User: This is an 87-residue minibinder designed against a HAUS augmin-like complex subunit 6 N-terminal domain-containing protein from Mucorineae. How does it sit on the target?

Target sequence: MSELTSEKIAKALKGAGLSSKQRIEKAQEAWSNDAIFFPNKDDFLFDWICSAFAKPNMKKLDDCCLLQLSYWTLLTDLLQHYAEKARLDPKRNVPTVHANIVLSVSTLLQQLDKTHLDKTQQRIEFYTAVHACLEILFSETFALSYRPAFEHVSTAVDQVLATMTTQIDQCNKKESDAEESNALHQLALTAQVLLKKYDSQLVLAANQKKVTSEKIVATFDSQLT

Starting design: MKILSKIFKAINELFKNYYKTNEEAAPLIAKIFLYALDYYFTNKINKKKFIKILKEALKFLEKESGGKKTDEAKKIIKKLIKLLEKS

The two are predicted to dock like this:
């Protein structure tokens, strides 16, 4: 691929005039095609996608990156890439995540609930991508690079619970099938990763209460056989 | 109505009313939800074991001389146990 093509992609991603769908298609091509070269391509694409997640178009939802699966999958691919680089070279720092992805998760779930028009397979794909993304972001590798506010994690837990309740109520109105069970399972995995993060933040924040909280969990687990 | 819908509504009540006002018990509430996921979605625990978990949580909260501080959480956990025993 020529340098002119690389320059066109860089201008398109930073400039005006393209839809969010057109931009992610160019970014995905740049990422997946080794023939497309420009210096620090990974850092360039990562900065760009974090900026997109930081300022989604909430005024025009058909142009909103949060409602496009490809943004979530490219973000996850880039995070996996940095995690692998850090594994292979322990001195290498992963980049700071300047977008609050947890807020984006809350927004996505709220919009999917409102539409009621999403096919179950689309929900499975979004929940799967979100879960994969959060697993990496909440890992030890990114512990210093991604530090969402406690109240944002707490809000995401509340939203996941509300979404699960809504989907279960909808299943009660019609016969559920394997796809609906799979969608709830992927949403439950997302809930699990958020709850584990929520619990870890509570332990860190509760200095004097830390021993009591840990004792409750430890005592509770020791009684389960 | 499916038992799962009632379970998650009761857990949502627990998160909204108890853990936000009683952060000390929040790890217990989060653990109850994780076990509910293990019961329904992964089959890592059965109904009998999930009821045992809820009864142990109730026993723990009954040790607190907390009057209204723990009353709502205890009510919700008792509701969950009854729902599971009926299913």
């Amino acid at each position: 691929m020529s340098e002119l093509t690389s320059e066109k992609i860089a201008k398109a991603l930073k400039g005006a005039g393209l839809s969010s769908k057109q931009r992610i298609e160019k970014a995905q091509e740049a990422w997946s095609n080794d023939a497309i070269f420009f210096p620090n391509k990974d850092d360039f694409l990562f900065d760009w996608i974090c900026s997109a997640f930081a300022k989604p178009n909430m005024k025009k939802l058909d142009d909103c990156c949060l409602l496009q699966l490809s943004y979530w999958t490219l973000l996850t691919d880039l995070l996996q890439h940095y995690a692998e680089k850090a594994r292979l070279d322990p001195k290498r720092n992963v980049p700071t995540v300047h977008a609050n992805i947890v807020l984006s998760v809350s927004t996505l779930l709220q919009q999917l609930d409102k539409t009621h028009l999403d096919k179950t397979q689309q929900r499975i794909e979004f929940y799967t991508a979100v879960h994969a993304c959060l697993e990496i972001l909440f890992s030890e590798t990114f512990a210093l690079s991604y530090r969402p506010a406690f109240e944002h994690v707490s809000t995401a837990v509340d939203q996941v619970l509300a979404t699960m309740t809504t989907q279960i109520d909808q299943c009660n109105k019609k016969e559920s099938d394997a796809e609906e069970s799979n969608a709830l399972h992927q949403l439950a995995l997302t809930a699990q990763v958020l709850l584990k993060k929520y619990d870890s933040q509570l332990v860190l924040a509760a200095n004097q209460k830390k021993v009591t909280s840990e004792k409750i969990v430890a005592t509770f687990d020791s009684q389960l056989t | 109505m499916k038992i799962l819908s009632k379970i998650f509504k009761a857990i949502n009540e627990l998160f909204k009313n108890y853990y936000k006002t009683n952060e000390e018990a929040a790890p217990l509430i989060a653990k109850i939800f994780l076990y509910a996921l293990d019961y329904y979605f992964t089959n890592k625990i059965n109904k009998k074991k999930f009821i045992k978990i809820l009864k142990e949580a109730l026993k723990f909260l009954e040790k607190e001389s907390g009057g209204k501080k723990t009353d709502e959480a205890k009510k919700i956990i008792k509701k969950l146990i009854k729902l599971l025993e009926k299913s």

Expert: It lies against a helical surface. From the binder's first helix, Phe8 rests on target Met164 and Ile168, and Phe15 on Val157 and Leu161. Its second helix sets Phe33, Leu34 and Phe41 against a stretch that includes target Leu184, Ala188 and Leu195, while its third reaches target Phe220 and Leu224. All structures and outcomes here come from computation, with no affinity measured.

User: What does F41E do in the binder's second helix?

Expert: It is predicted to destabilize the complex severely. Phe41 covers target Leu184, His185 and Ala188, whereas the glutamate candidate has no reliable placement. Putting a charge against this largely nonpolar patch is probably costly.

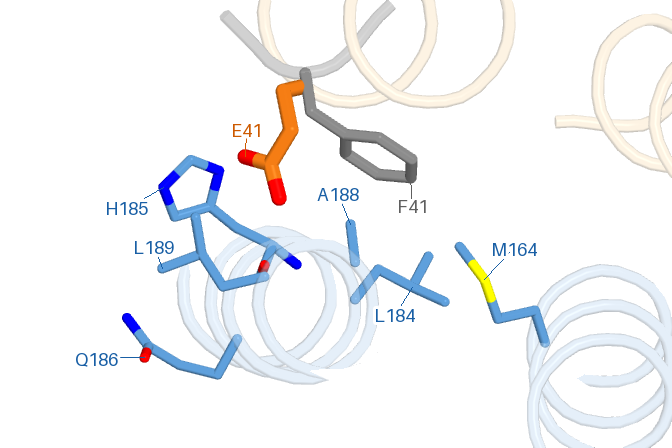
F41E overlaid on the earlier pose near target Leu184, His185 and Ala188, with the old side chain gray, the new one orange and target residues blue. Only one of the repeated predictions is pictured each time, with dashes for its possible hydrogen bonds; a bond that most other predictions lack is treated as absent in the text.

User: And F33M, in the same helix?

Expert: The predicted effect is neutral. Met33 keeps the ring's contacts with target Leu161 and Leu195 but lets go of Met164, so a flexible hydrophobic chain seems an adequate substitute. The starting design remains the current lead.

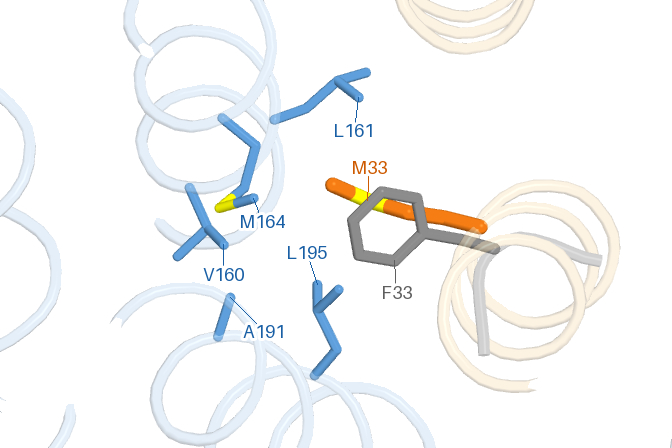
F33M beside target Leu161, Met164 and Leu195.

User: What about F41Y?

Expert: The predicted effect is negative, and the binder's position becomes uncertain. Tyrosine adds only a hydroxyl, which may lack room or a partner where Phe41 meets target Leu184, His185 and Ala188.

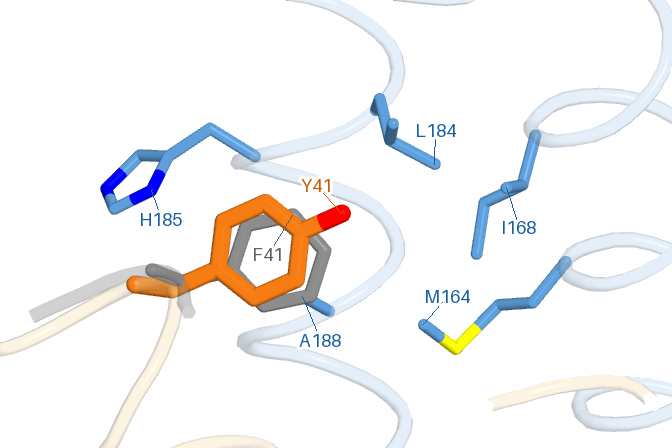
F41Y near target Leu184, His185 and Ala188.

User: Suppose F8Y, Y19W and F33Y come together.

Expert: They are predicted to destabilize the complex greatly, leaving no dependable pose. In the current lead, Phe8 and Phe33 share target Met164, while the binder's loop residue Tyr19 only grazes target Ser154. Hydroxyls may be unwelcome on the hydrophobic patch, but no single substitution can be blamed.

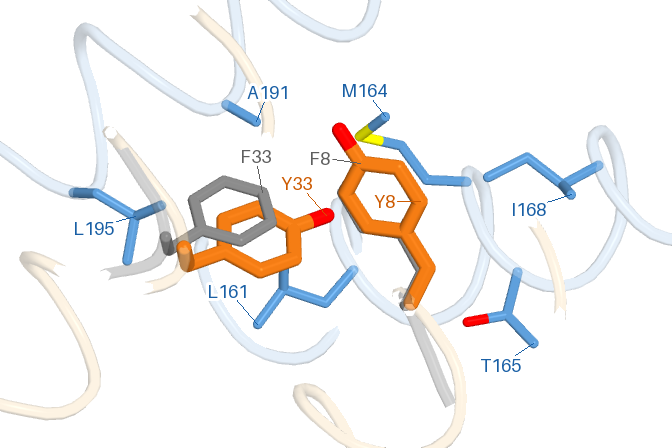
F33Y and F8Y around target Leu161, Met164, Ile168 and Leu195.

User: How does a candidate with F8Q, K20V and A26M fare?

Expert: Its predicted effect is negative. It removes the ring that lies on target Met164 and Ile168, deletes the lysine paired with target Asp158, and enlarges the alanine touching target Leu202. Any of these could matter, and no trustworthy pose emerges to distinguish them.

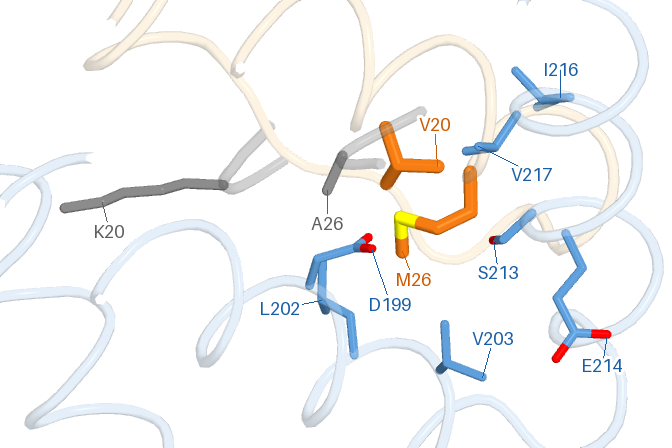
A26M and K20V overlaid on the earlier pose, with target Asp199, Leu202 and Val203 among the residues drawn.

User: What happens with I11T in the first helix?

Expert: This is predicted to destabilize the complex, and the placement turns uncertain. Binder Ile11 only brushes target Leu161, so its contacts explain little. A smaller, polar threonine might weaken the binder's own packing.

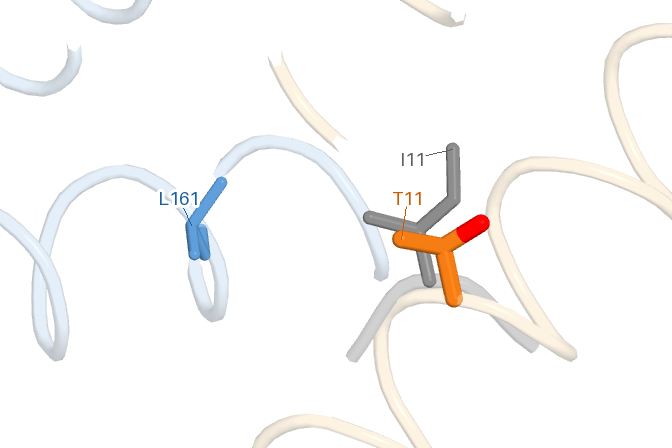
I11T next to target Leu161.

User: And F8Q by itself?

Expert: The predicted effect is strongly negative, with no credible pose. A polar amide is presumably a poor replacement for the ring covering target Met164 and Ile168. Why it fares worse alone than alongside K20V and A26M is unclear.

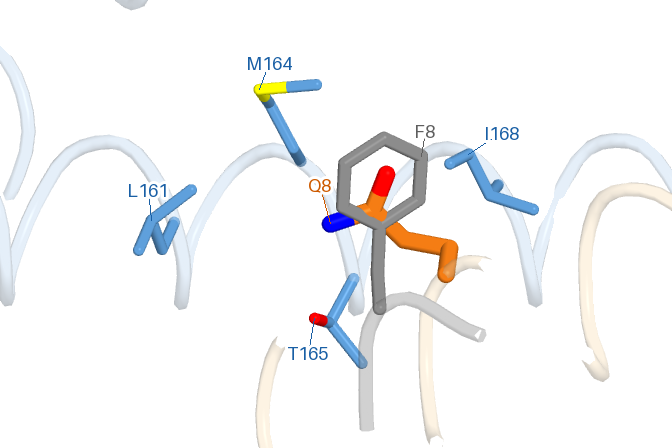
F8Q near target Leu161, Met164 and Ile168.

User: What comes of combining E24R, K52M and E56V?

Expert: The combination is predicted to destabilize the complex. Binder Glu24 touches target Lys209 and makes a backbone hydrogen bond with Ser213; Arg24 meets Val211 instead. In the third helix, Met52 and Val56 both reach target Leu224, while binder Phe41 loses target His185. The charge reversal near a lysine may hurt, though it is not isolated.

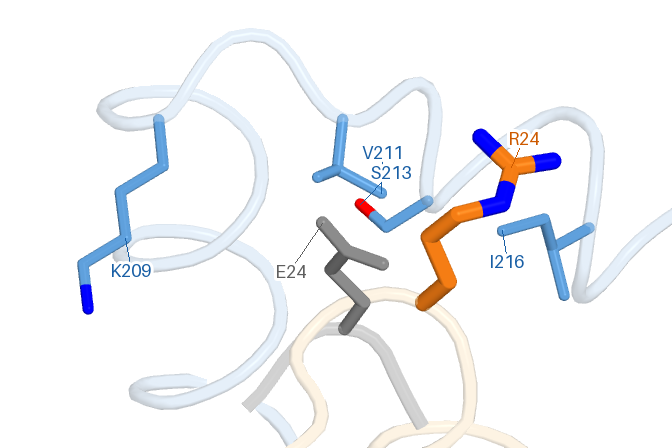
E24R among target Lys209, Val211, Ser213 and Ile216.

User: What does F41L do?

Expert: It is predicted to stabilize the complex, and this candidate becomes the current lead. Leu41 keeps target His185 and Ala188, gives up Leu184, and adds Leu189 and Gln192. The binder shifts, bringing its Ala30 onto target Tyr198 and its Leu37 onto Met164, while releasing target Ser213 and Ile216. A compact, branched hydrophobe apparently fits here better than a ring or a charge.

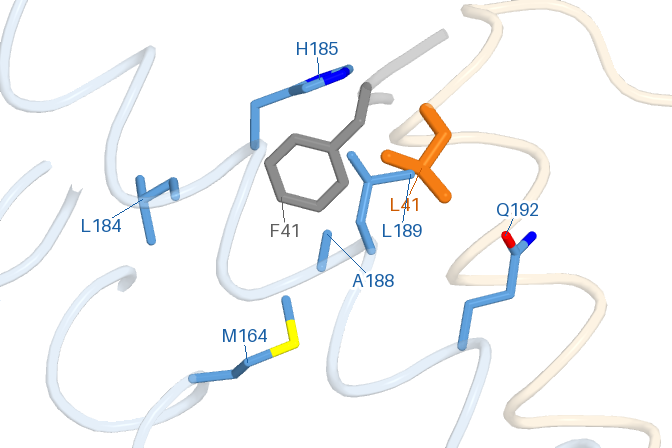
F41L beside target His185, Ala188, Leu189 and Gln192.

User: On that background, what about K20M, A30I and L41Y?

Expert: Their predicted effect is negative. Met20 forfeits the salt bridge to target Asp158, and Tyr41 loses target Leu189 and Gln192. Ile30 trades target Tyr198 for neighbors including Leu195 and Leu202, and the pose moves. Tyrosine's earlier result at position 41 makes it a suspect, but the causes stay entangled.

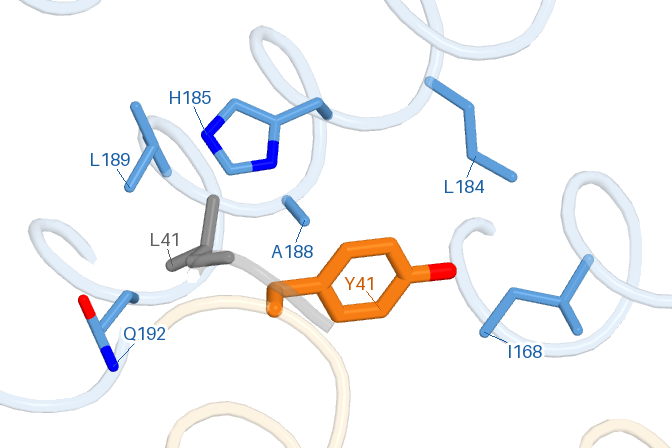
L41Y near target His185, Ala188, Leu189 and Gln192.

User: How about F15Y in the first helix?

Expert: Predicted stability is essentially unchanged. Tyr15 stays on target Val157, Asp158 and Tyr198 and hydrogen-bonds to Asp158, but leaves Leu161. Binder Tyr19 also loses its bond to target Ser154. The gains and losses may cancel, and Phe15 stays.

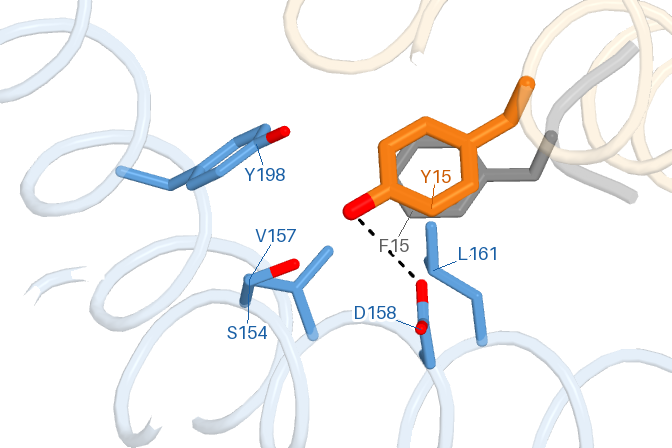
F15Y among target Val157, Asp158, Leu161 and Tyr198.

User: And P27H, early in the second helix?

Expert: The predicted effect is positive, so His27 joins Leu41 in the current lead. Pro27 rests on target Leu202, whereas histidine reaches Asp199 and hydrogen-bonds to it, and binder Glu23 now touches Leu202. Giving that acid a partner plausibly helps, and replacing proline may also steady the helix.

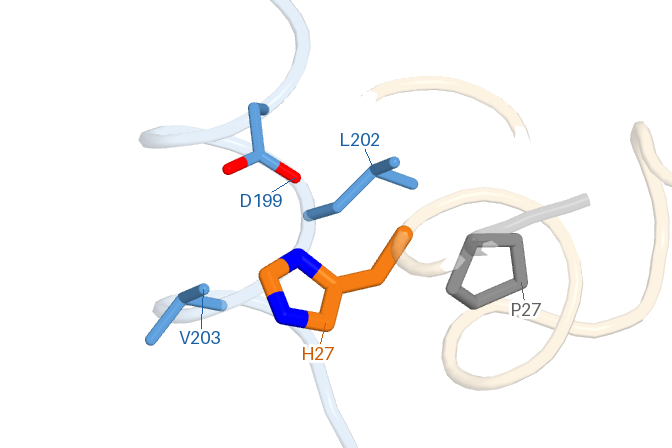
P27H with target Asp199, Leu202 and Val203.

User: What does F8W change?

Expert: Its predicted effect is neutral, so it is not adopted here. Trp8 retains target Met164 and Ile168, extends to Leu161 and hydrogen-bonds to Thr165. Meanwhile binder Phe15 loses target Tyr198, and binder Leu37 loses Met164. The larger ring seems to fit, at some expense to other packing.

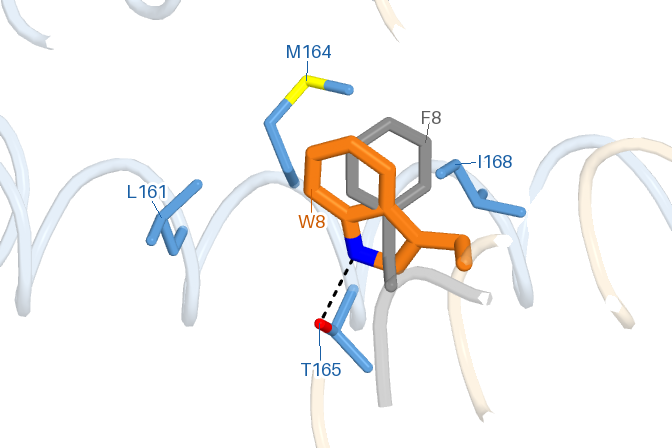
F8W against target Leu161, Met164, Thr165 and Ile168.

User: What if F8H, N12F and L34Y are combined?

Expert: A large destabilization of the complex is predicted. His8 touches target Thr165 and Ile168 but leaves Met164, while Phe12 simply inherits the asparagine's contact with target Leu161. Tyr34 abandons target Leu195 and Lys196 for Gln192. Reduced hydrophobic coverage is a plausible cause, though the individual shares are unknown.

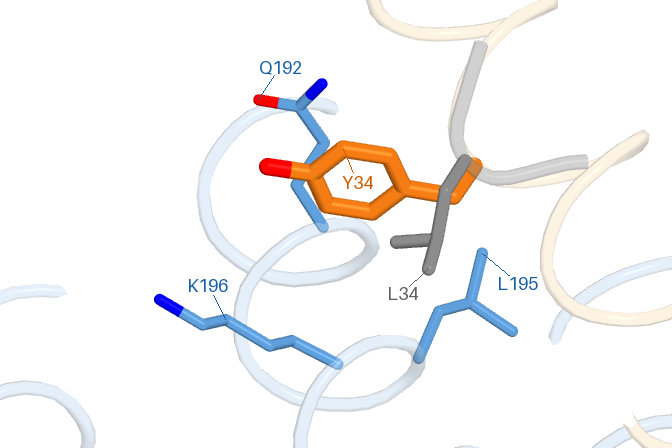
L34Y near target Gln192, Leu195 and Lys196.

User: What about E23R, at the start of the second helix?

Expert: The complex is predicted to be about as stable as before. Arg23 touches target Leu202, as the glutamate does, and adds Ala205 and Ala206. A charged chain may gain little on this nonpolar patch, and the current lead stands.

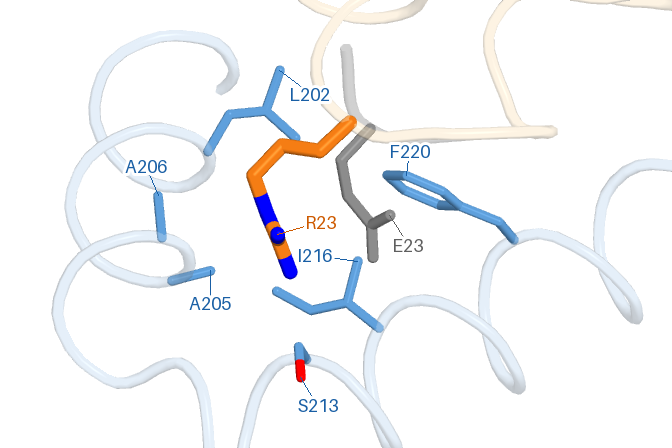
E23R near target Leu202, Ala205 and Ala206, with the old binder overlaid on the new pose.

User: How do F8L, E23A and L41F work together?

Expert: The predicted effect is negative. Leu8 loses target Met164 and only skims Thr165 and Ile168, while Ala23 swaps target Leu202 for Phe150, Ala205 and Ala206. Phe41 reaches target Ile168 and Leu184 at the expense of Leu189 and Gln192, and the binder shifts. Undoing the favorable leucine at position 41 could contribute, as could shrinking position 8.

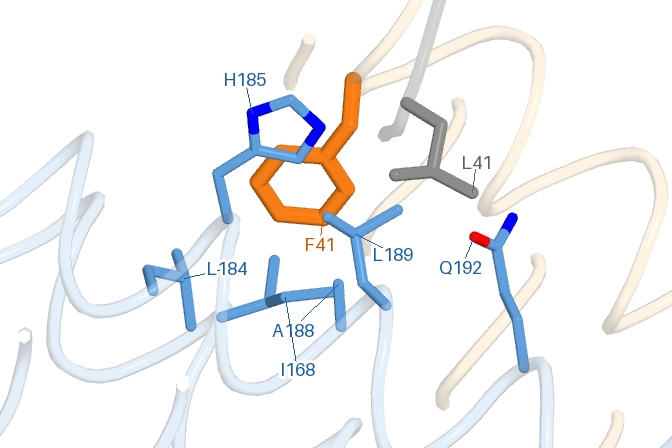
L41F among target Ile168, Leu184, His185, Ala188, Leu189 and Gln192.

User: And F8W with N12Y and E23Y?

Expert: Together they are predicted to stabilize the complex, and all are carried forward. Trp8 covers target Leu161, Met164, Thr165 and Ile168 and hydrogen-bonds to the Leu161 backbone. Where Asn12 touches only target Leu161, Tyr12 adds Asp158 and Ala162, bonding to both the side chain and backbone of Asp158, although binder Lys20 loses its salt bridge there. Tyr23 spreads from target Leu202 onto Phe150, Ala205, Ala206 and Lys209. Since F8W alone is neutral, the tyrosines probably matter, but neither is isolated and they may depend on the tryptophan.

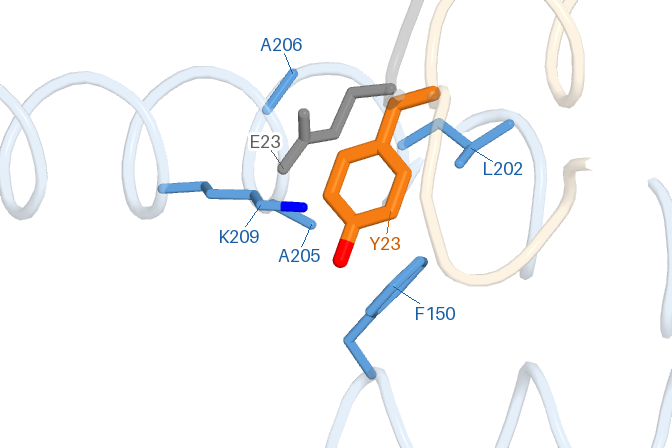
E23Y against target Phe150, Leu202, Ala205, Ala206 and Lys209.

User: Which design comes out best overall?

Expert: The one carrying F8W, N12Y, E23Y, P27H and F41L. It has a confidently modelled interface and is predicted to form a far more stable complex than the starting design.

Final design: MKILSKIWKAIYELFKNYYKTNYEAAHLIAKIFLYALDYYLTNKINKKKFIKILKEALKFLEKESGGKKTDEAKKIIKKLIKLLEKS

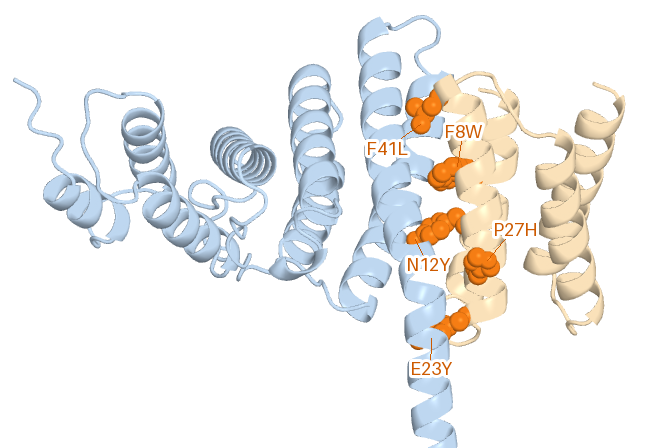
The whole final complex, with the target pale blue, the binder pale orange and side chains that differ from the start as orange spheres.

User: What does this target want from a binder?

Expert: The predictions favor hydrophobic coverage from the binder's first two helices, with hydrogen bonds to the target's acids. Binder position 8 suits phenylalanine or tryptophan over target Met164 and Ile168, and position 41 suits leucine against target His185, Ala188, Leu189 and Gln192. Between them, binder Phe15, Phe33, Leu34 and Leu37 cover target Val157, Leu161, Ala191 and Leu195, with tyrosine tolerated at 15 and methionine at 33.

Histidine at binder position 27 is favored as a partner for target Asp199. As a set with Trp8, so are tyrosine at 12, bonding to target Asp158, and tyrosine at 23, lying across target Phe150, Leu202 and Ala206.

The predictions argue against glutamate or tyrosine at binder position 41, glutamine at 8 and threonine at 11. Tyrosine, histidine and leucine at 8, and tyrosine at 33 or 34, appear only in unfavorable combinations, so those warnings are less certain. Extra contacts alone do not ensure a predicted gain, especially when existing hydrophobic packing is given up to make them.